# Mutating a helical minibinder against heme oxygenase

A histidine on the target's first helix marked the site, lying beside a glycine-containing helix and between patches of charged and nonpolar residues. The target was a heme oxygenase from Gammaproteobacteria, and the binder was a 71-residue helical protein. Every structure and outcome described here was computed, and none was measured.

Target sequence: MAELRARLRQATAPLHEQVDAAFSDFSLEQPDDYRRFLRAHSRVLSAAEIALERAGFAALLDDWPMRVRRHALWADLAELECPSPAALSIPSLNDFASCWGVAYVLEGSRLGGRVLARRIRQANPTAPVRYLEHGDVARLWPAFLTRLEQDAASCAWEPMLAAAERTFALFAEAAALEHDCEYG

Starting binder sequence: SRVFILWFLFEIVMNSKNGEPFFKELLRLIEKMMNGELSDEEYERYLDEFREELGDDFEYFKSFLDRFRRR

In silico complex, binder last:
């Protein structure tokens, strides 16, 4: 049954709107805002992927190597000559329910990347878009949802939701930090 | 340009019964919208398809799609 994915979507919808609002002031066609966007994502995504790996979650997904994006993100920042910012702190993940909550947010964040990359490249044809174009989304997302329903449905709901909520909140915090940064 | 609105649009569609083919349909719709290649008649046909697929989720999906659409 596909009940868990619908439950997560419904429970996290208000946080989706909050994160979207936090990022809405970045005009990705403008190079400085694109740098801020990538920096904001790097503050959360790198720490979250490492936390999932430390928790043993990577061994649960045989396609984890195809899902890891932090190296693509760091390569884009390096090409833009943009210093990597300090990552936000993510508490150690003590159960697989929390891991599924984090992973849900990370994998969902991939869904619009190709559209954003196209928009950015139309404005700036040489812009690096390794992060945003990463992975075959049309295969990775359905495969993730299949594993979520198979393996996460028996996990405790409250830690899973709490971890997803924290991860959304971290993205919103990261966006706010980059709005406050001045670049010379 | 709102970063996470695209996530929400695609997430709603991918959670539906025929998610993978409708993911591709949504991608095509958004690309036409961005390129100015979408007539009102064509848009309404897309909406009819999504309404049928998404059922109770359609009005919520449409509210995000309306926010994404360029003026």
């Amino acid at each position: 049954m596909a009940e868990l994915r619908a439950r997560l979507r419904q429970a996290t919808a208000p946080l989706h709107e909050q994160v979207d609002a936090a990022f809405s002031d970045f005009s990705l066609e403008q190079p400085d805002d694109y740098r801020r966007f990538l920096r904001a994502h790097s503050r959360v995504l790198s720490a979250a992927e490492i936390a999932l790996e430390r928790a043993g979650f990577a061994a649960l997904l045989d396609d984890w190597p195809m899902r890891v994006r932090r190296h693509a993100l760091w390569a884009d920042l390096a090409e833009l000559e943009c210093p990597s910012p300090a990552a936000l702190s993510i508490p150690s993940l003590n159960d697989f329910a929390s891991c599924w909550g984090v992973a849900y947010v990370l994998e969902g964040s991939r869904l619009g990347g190709r559209v954003l990359a196209r928009r950015i490249r139309q404005a700036n044809p040489t812009a690096p878009v390794r992060y945003l174009e990463h992975g075959d989304v049309a295969r990775l997302w359905p495969a993730f949802l299949t594993r979520l329903e198979q393996d996460a449905a028996s996990c405790a709901w409250e830690p899973m939701l709490a971890a997803a909520e924290r991860t959304f909140a971290l993205f919103a915090e990261a966006a706010a930090l980059e709005h406050d940064c001045e670049y010379g | 340009s709102r970063v996470f609105i695209l996530w929400f649009l695609f997430e709603i569609v991918m959670n539906s019964k025929n998610g993978e083919p409708f993911f591709k349909e949504l991608l095509r719709l958004i690309e036409k919208m961005m390129n100015g290649e979408l007539s009102d008649e064509e848009y309404e046909r897309y909406l009819d398809e999504f309404r049928e697929e998404l059922g109770d989720d359609f009005e919520y999906f449409k509210s995000f799609l309306d926010r994404f659409r360029r003026r």

In the starting model, the binder's first helix ran across the site, placing Trp7 among target His16, Val105, Gly108, Ser109, Leu111 and Phe168. Its second helix reached target Val115, Arg119, Val137 and Ala138. Each candidate was made from, and compared with, the best design so far. Mutation labels always refer to the binder.

## The two interface helices

The first candidate combined F8Y and F23Y, and predicted affinity rose. On the first helix, Tyr8 kept the phenylalanine's contacts with target Ala13 and His16 and also reached Arg9. On the second, Tyr23 lay against target Val137 and Ala138 as before. Tyrosine preserves the ring while adding a polar tip, which may suit partly exposed positions. Neither mutation could be credited alone, and both were carried forward.

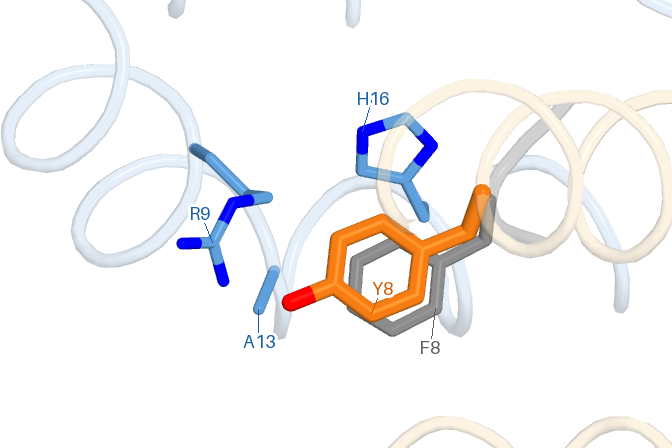
F8Y beside target Arg9, Ala13 and His16, with the old side chain in gray, the new one in orange and target residues in blue. In every panel, a dashed line is a polar contact in that particular model; the text counts only contacts that most of the models share.

M14F with N15Y, both on the first helix, was disfavored by the calculation. Phe14 added target Leu111 and Ala138 to the methionine's contacts with Trp141 and Pro142. Tyr15 stayed against target Arg5 but lacked the asparagine's hydrogen bond to Trp141. Backbone hydrogen bonds from binder residues 4 and 5 to target Asp20 also disappeared, suggesting that the larger side chains had shifted the helix. The pair was dropped.

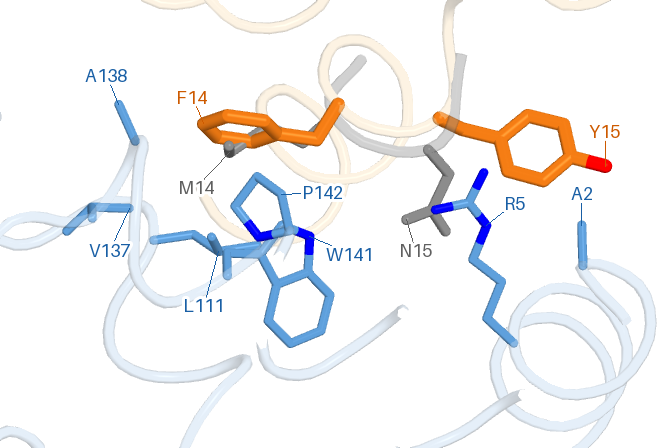
M14F and N15Y near target Arg5, Leu111, Ala138, Trp141 and Pro142.

K24E, on the second helix, was predicted to be helpful and was kept. Neither lysine nor glutamate held a lasting contact with the target. Elsewhere, binder Leu6 gained target Gly112, Trp7 gained Tyr104 and Met14 gained Val137, while Phe4 and Ile5 lost contacts. The charge reversal may have acted indirectly, but the contacts did not establish how.

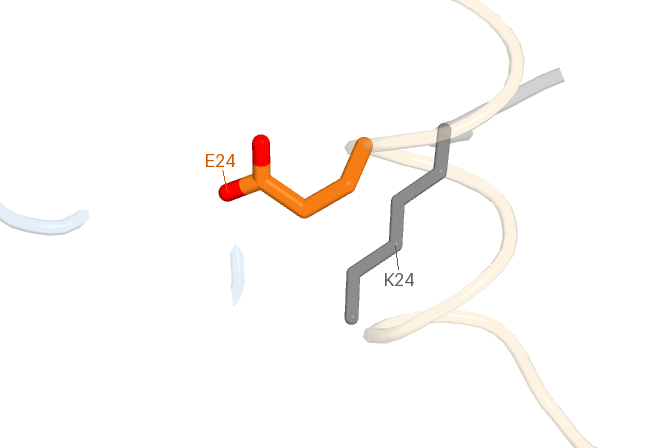
K24E, with no target residue near enough to be drawn.

With Y23N, predicted affinity fell sharply, and the tyrosine was retained. The short, polar asparagine no longer reached target Val137 and Ala138, and binder Ile30, farther along the same helix, lost target Val115. The ring had probably helped to seat the second helix by covering this nonpolar patch.

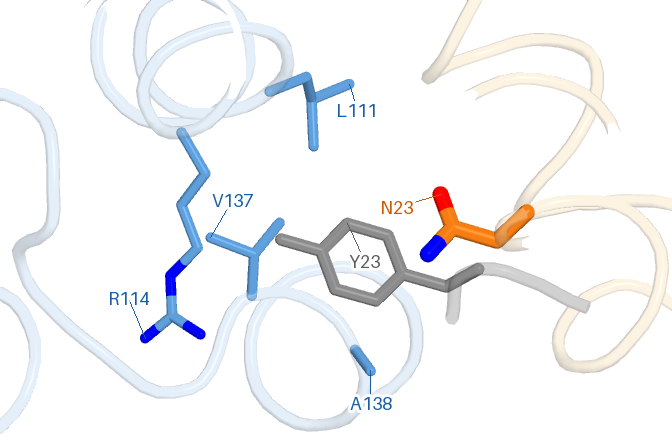
Y23N with target Leu111, Arg114, Val137 and Ala138.

## Hydrophobic contacts and the charged rim

The modelled interface deteriorated with L6T, which was discarded. Leu6, on the first helix, had covered target Gly112, Val115 and Leu116, whereas threonine only grazed Gly112. Glycine leaves room on a helix surface for a partner's side chain, and threonine was probably too short and polar to fill it.

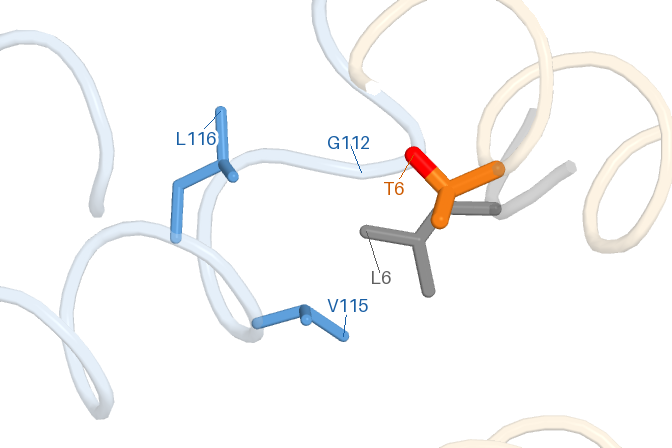
L6T facing target Gly112, Val115 and Leu116.

The candidate carrying W7H and E11Y was strongly disfavored and set aside. Trp7 had occupied the pocket between target His16 and the helix bearing Gly108, and Glu11 had formed a salt bridge with target Arg9 while touching Trp141. The mutant could not be placed reliably on the target, so its contacts could not be read. Either a smaller ring in the pocket or the loss of the acid could have been responsible.

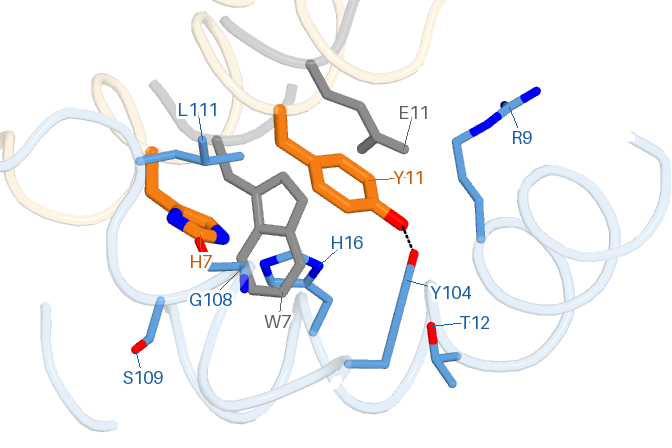
W7H and E11Y with target Arg9, His16, Tyr104, Gly108, Ser109 and Leu111.

Y23W was predicted to be harmful, so Tyr23 stayed. Tryptophan touched target Val137 and Ala138 just as tyrosine had, but binder Met14 lost both of those residues. The larger ring may have crowded its neighbor off their shared patch. Together with the asparagine result, this suggested a preference for a single aromatic ring.

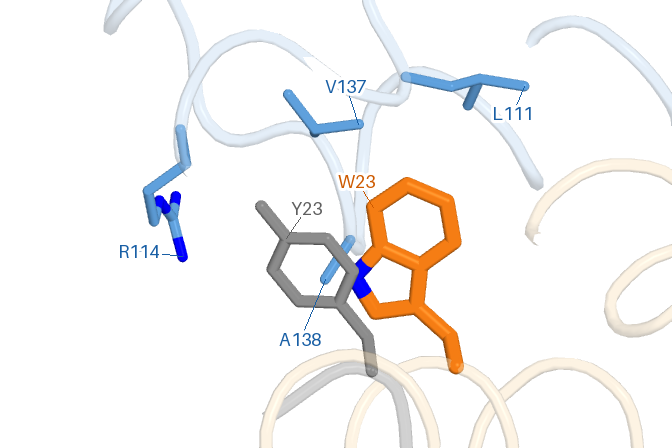
Y23W beside target Leu111, Arg114, Val137 and Ala138.

Predicted affinity fell when I5Y was paired with E31K, and neither was kept. Ile5 had only brushed target Asp20. Tyr5 formed a hydrogen bond to it, but through the backbone, which requires no ring. On the second helix, Lys31 replaced a salt bridge to target Arg118 with a close approach of two positive charges. Repulsion was a plausible cause, although the pairing left this unresolved.

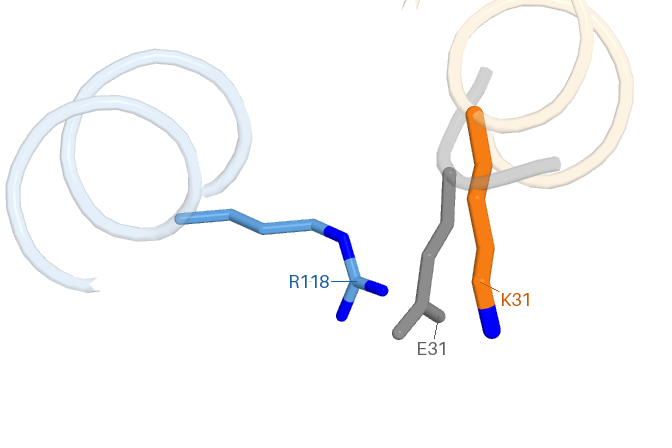
E31K next to target Arg118.

W7I alone was predicted to be very harmful and was rejected. With isoleucine in place of the tryptophan that had spanned target His16, Tyr104, Gly108, Leu111 and their neighbors, the calculation found no dependable binding arrangement. This single change pointed to Trp7 as an anchor, presumably because a compact, branched side chain cannot replace the broad face of an indole.

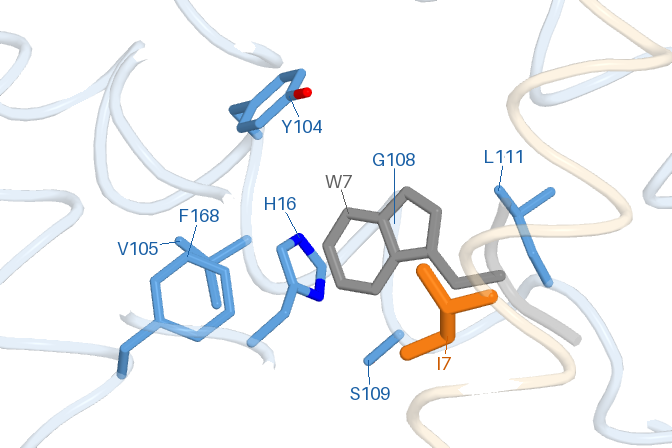
W7I among target His16, Tyr104, Val105, Gly108, Ser109, Leu111 and Phe168.

The modelled interface improved with M14L and E31L, and both entered the best design so far. Leu14 kept target Ala138 and Trp141 but gave up the methionine's contacts with Val137 and Pro142. Leu31 exchanged the salt bridge for nonpolar contact with target Arg118, whose long side chain offers a hydrocarbon surface. Binder Glu20 also gained a salt bridge to target Arg139. The mutations' separate contributions were unknown, but the acid at position 31 was dispensable in this combination.

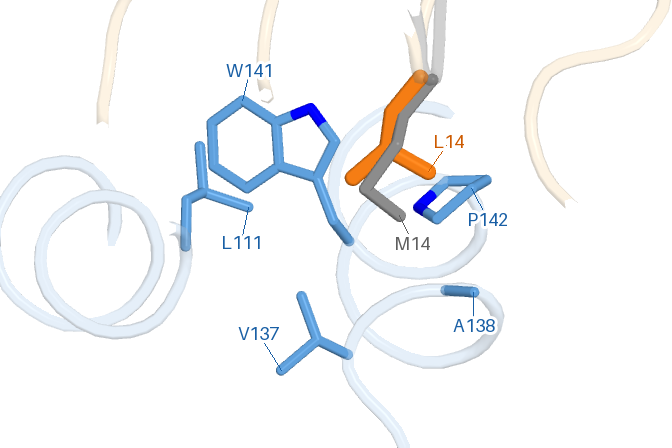
M14L near target Leu111, Val137, Ala138, Trp141 and Pro142.

## The amino-terminal end and the central pocket

S1F with L27A left predicted affinity about the same, and the pair was not adopted. At the binder's tip, Phe1 traded a backbone hydrogen bond with target Ser24 for contacts with Leu28 and Leu116. On the second helix, Leu27 had rested against target Arg114 and Val115, while alanine made only glancing contact with Val115 and Arg118. A gain and a loss may have cancelled, or both may have mattered little.

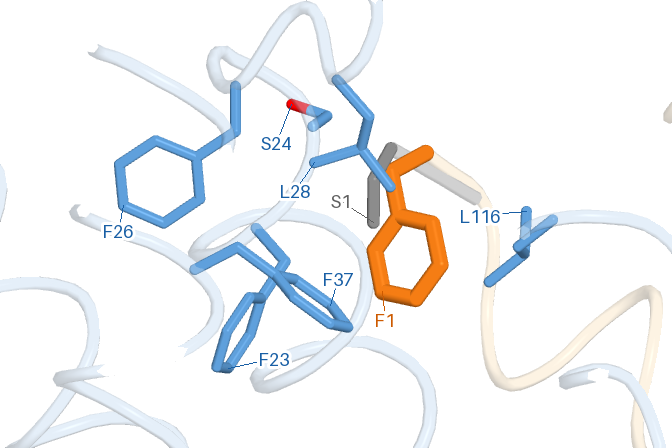
S1F with target Phe23, Ser24, Phe26, Leu28, Phe37 and Leu116.

The calculation favored F4Y, which was carried forward. Phe4, near the start of the first helix, had lain against target Val19 and Asp20. Tyr4 instead met His16, Glu17 and Asp20, preserving the backbone hydrogen bond to Asp20. These more polar surroundings probably suited a hydroxyl-bearing ring, although no new hydrogen bond appeared.

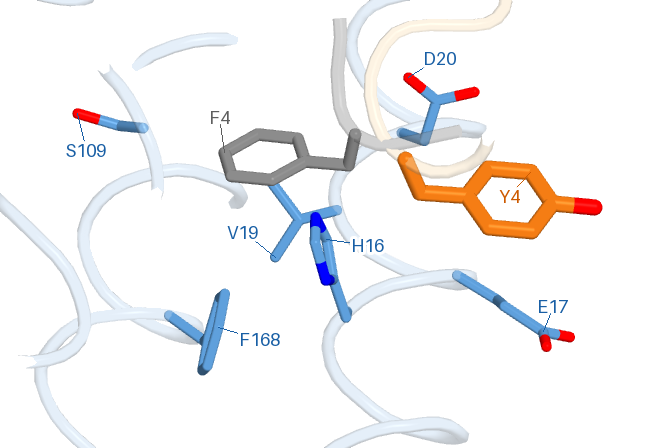
F4Y beside target His16, Glu17, Val19 and Asp20.

W7I, now combined with L27V, lowered predicted affinity, and the candidate was dropped. This time the isoleucine could be placed. It touched target His16 and Leu111 but missed Tyr104, Val105, Gly108, Ser109 and Phe168. Val27 preserved the leucine's contacts with target Arg114 and Val115. The underfilled pocket was therefore the likelier cause, in agreement with W7I alone.

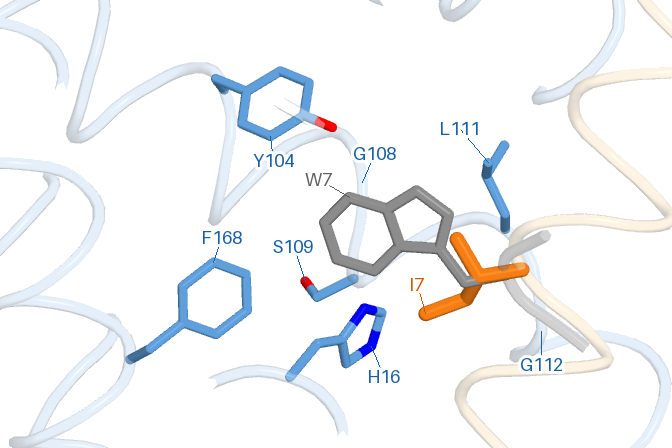
W7I with target His16, Tyr104, Gly108, Ser109, Leu111, Gly112 and Phe168.

F10E together with Y60M was disfavored and left behind. Phe10, one turn from the binder's tryptophan, had covered target Leu111, Gly112 and Val115. Glutamate kept Leu111 and hydrogen-bonded to the Gly112 backbone, but lost Val115. On the fourth helix, Met60 gave up the tyrosine's faint contact with target Arg9. Placing a charge on a nonpolar surface seemed the greater liability, though it was not tested separately.

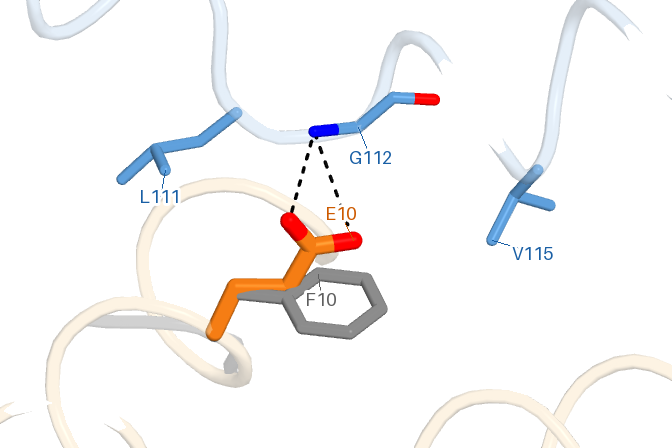
F10E against target Leu111, Gly112 and Val115.

## The surface around target Trp141

The modelled interface deteriorated greatly with L14F and L27V, so both leucines remained. Phe14 added target Leu111, Val137 and Pro142 to the leucine's contacts with Ala138 and Trp141. Val27 held target Val115 but lost Arg114.

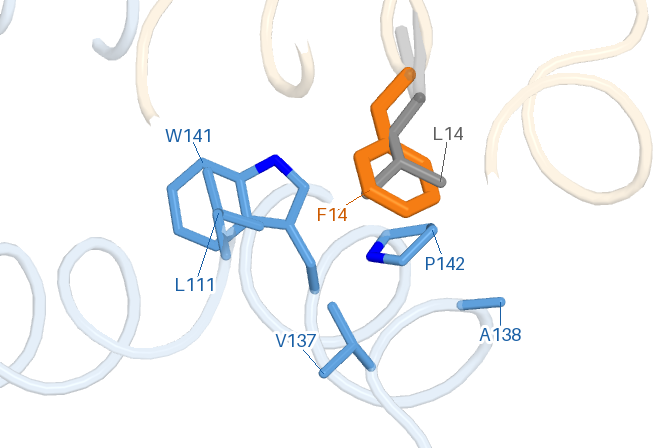
L14F with target Leu111, Val137, Ala138, Trp141 and Pro142.

L14F by itself also caused a large fall in predicted affinity and was discarded. The ring made the same additional contacts, and the result showed that L27V was not needed for the decline. Every candidate with Phe14 had fared worse despite this residue's broader reach. The contacts alone did not explain that, but a rigid ring may fit here less comfortably than leucine or methionine.

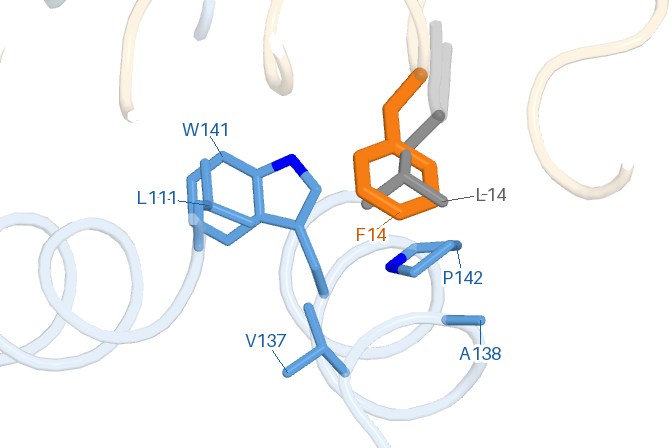
L14F as a single mutation, near target Leu111, Val137, Ala138, Trp141 and Pro142.

V3Y and E11D, both on the first helix, raised predicted affinity and were retained. Tyr3 leaned against target Leu116, whereas Val3 had made a backbone hydrogen bond to Asp20. Binder Ser1 now bonded to that aspartate. Glu11 had paired with target Arg9 and touched Trp141, while Asp11 formed a salt bridge with Arg5 and a hydrogen bond to Trp141. The shorter acid may have matched these partners better, but the benefit could not be assigned to either mutation.

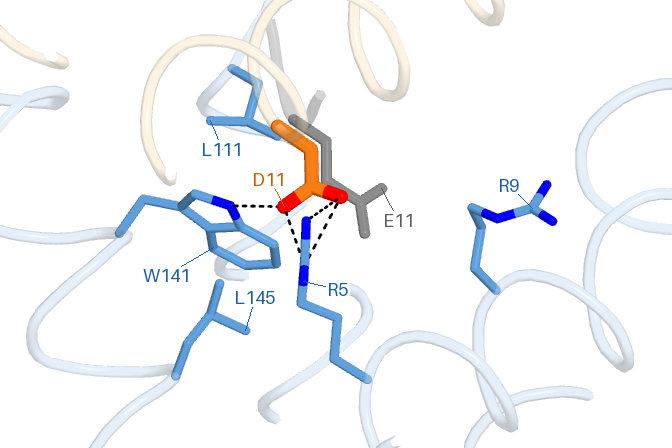
E11D among target Arg5, Arg9, Leu111, Trp141 and Leu145.

## The resulting design

The best design overall carried V3Y, F4Y, F8Y, E11D, M14L, F23Y, K24E and E31L. The calculation favored it by a wide margin over the starting binder and modelled its interface with confidence.

Final binder sequence: SRYYILWYLFDIVLNSKNGEPFYEELLRLILKMMNGELSDEEYERYLDEFREELGDDFEYFKSFLDRFRRR

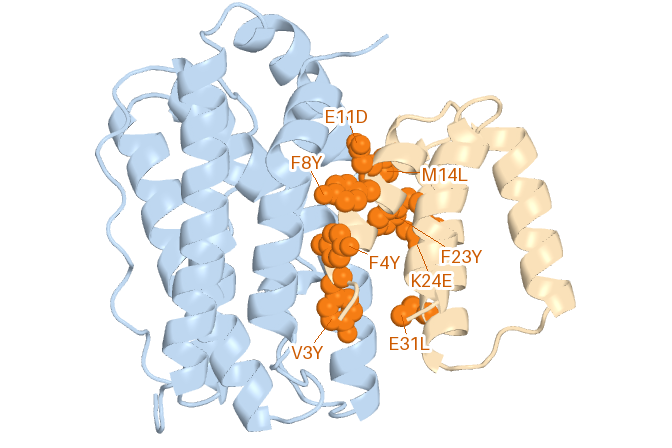
The whole final complex, with the target in pale blue, the binder in pale orange and side chains that differ from the start as orange spheres.

## What the predictions favor at this site

The predictions favored a helix anchored by tryptophan at binder position 7, filling the pocket bounded by target His16, Tyr104, Gly108, Leu111 and Phe168. Beside it, leucine at position 6 and, less certainly, phenylalanine at 10 suited the nonpolar surface around target Gly112 and Val115. Tyrosine was preferred at position 4, against target His16, Glu17 and Asp20, and outperformed asparagine and tryptophan at 23, over target Val137 and Ala138. Position 14 suited an aliphatic side chain against target Trp141.

Paired mutations gave more tentative support to tyrosines at binder positions 3 and 8, aspartate at 11 near target Arg5, and leucine at 31 along target Arg118. Glutamate was favored over lysine at 24 without a direct contact.

The calculations argued against shrinking the side chains at binder positions 6, 7 and 23, and against phenylalanine at 14 or tryptophan at 23. They probably also disfavored an acid at 10 and a positive charge facing target Arg118.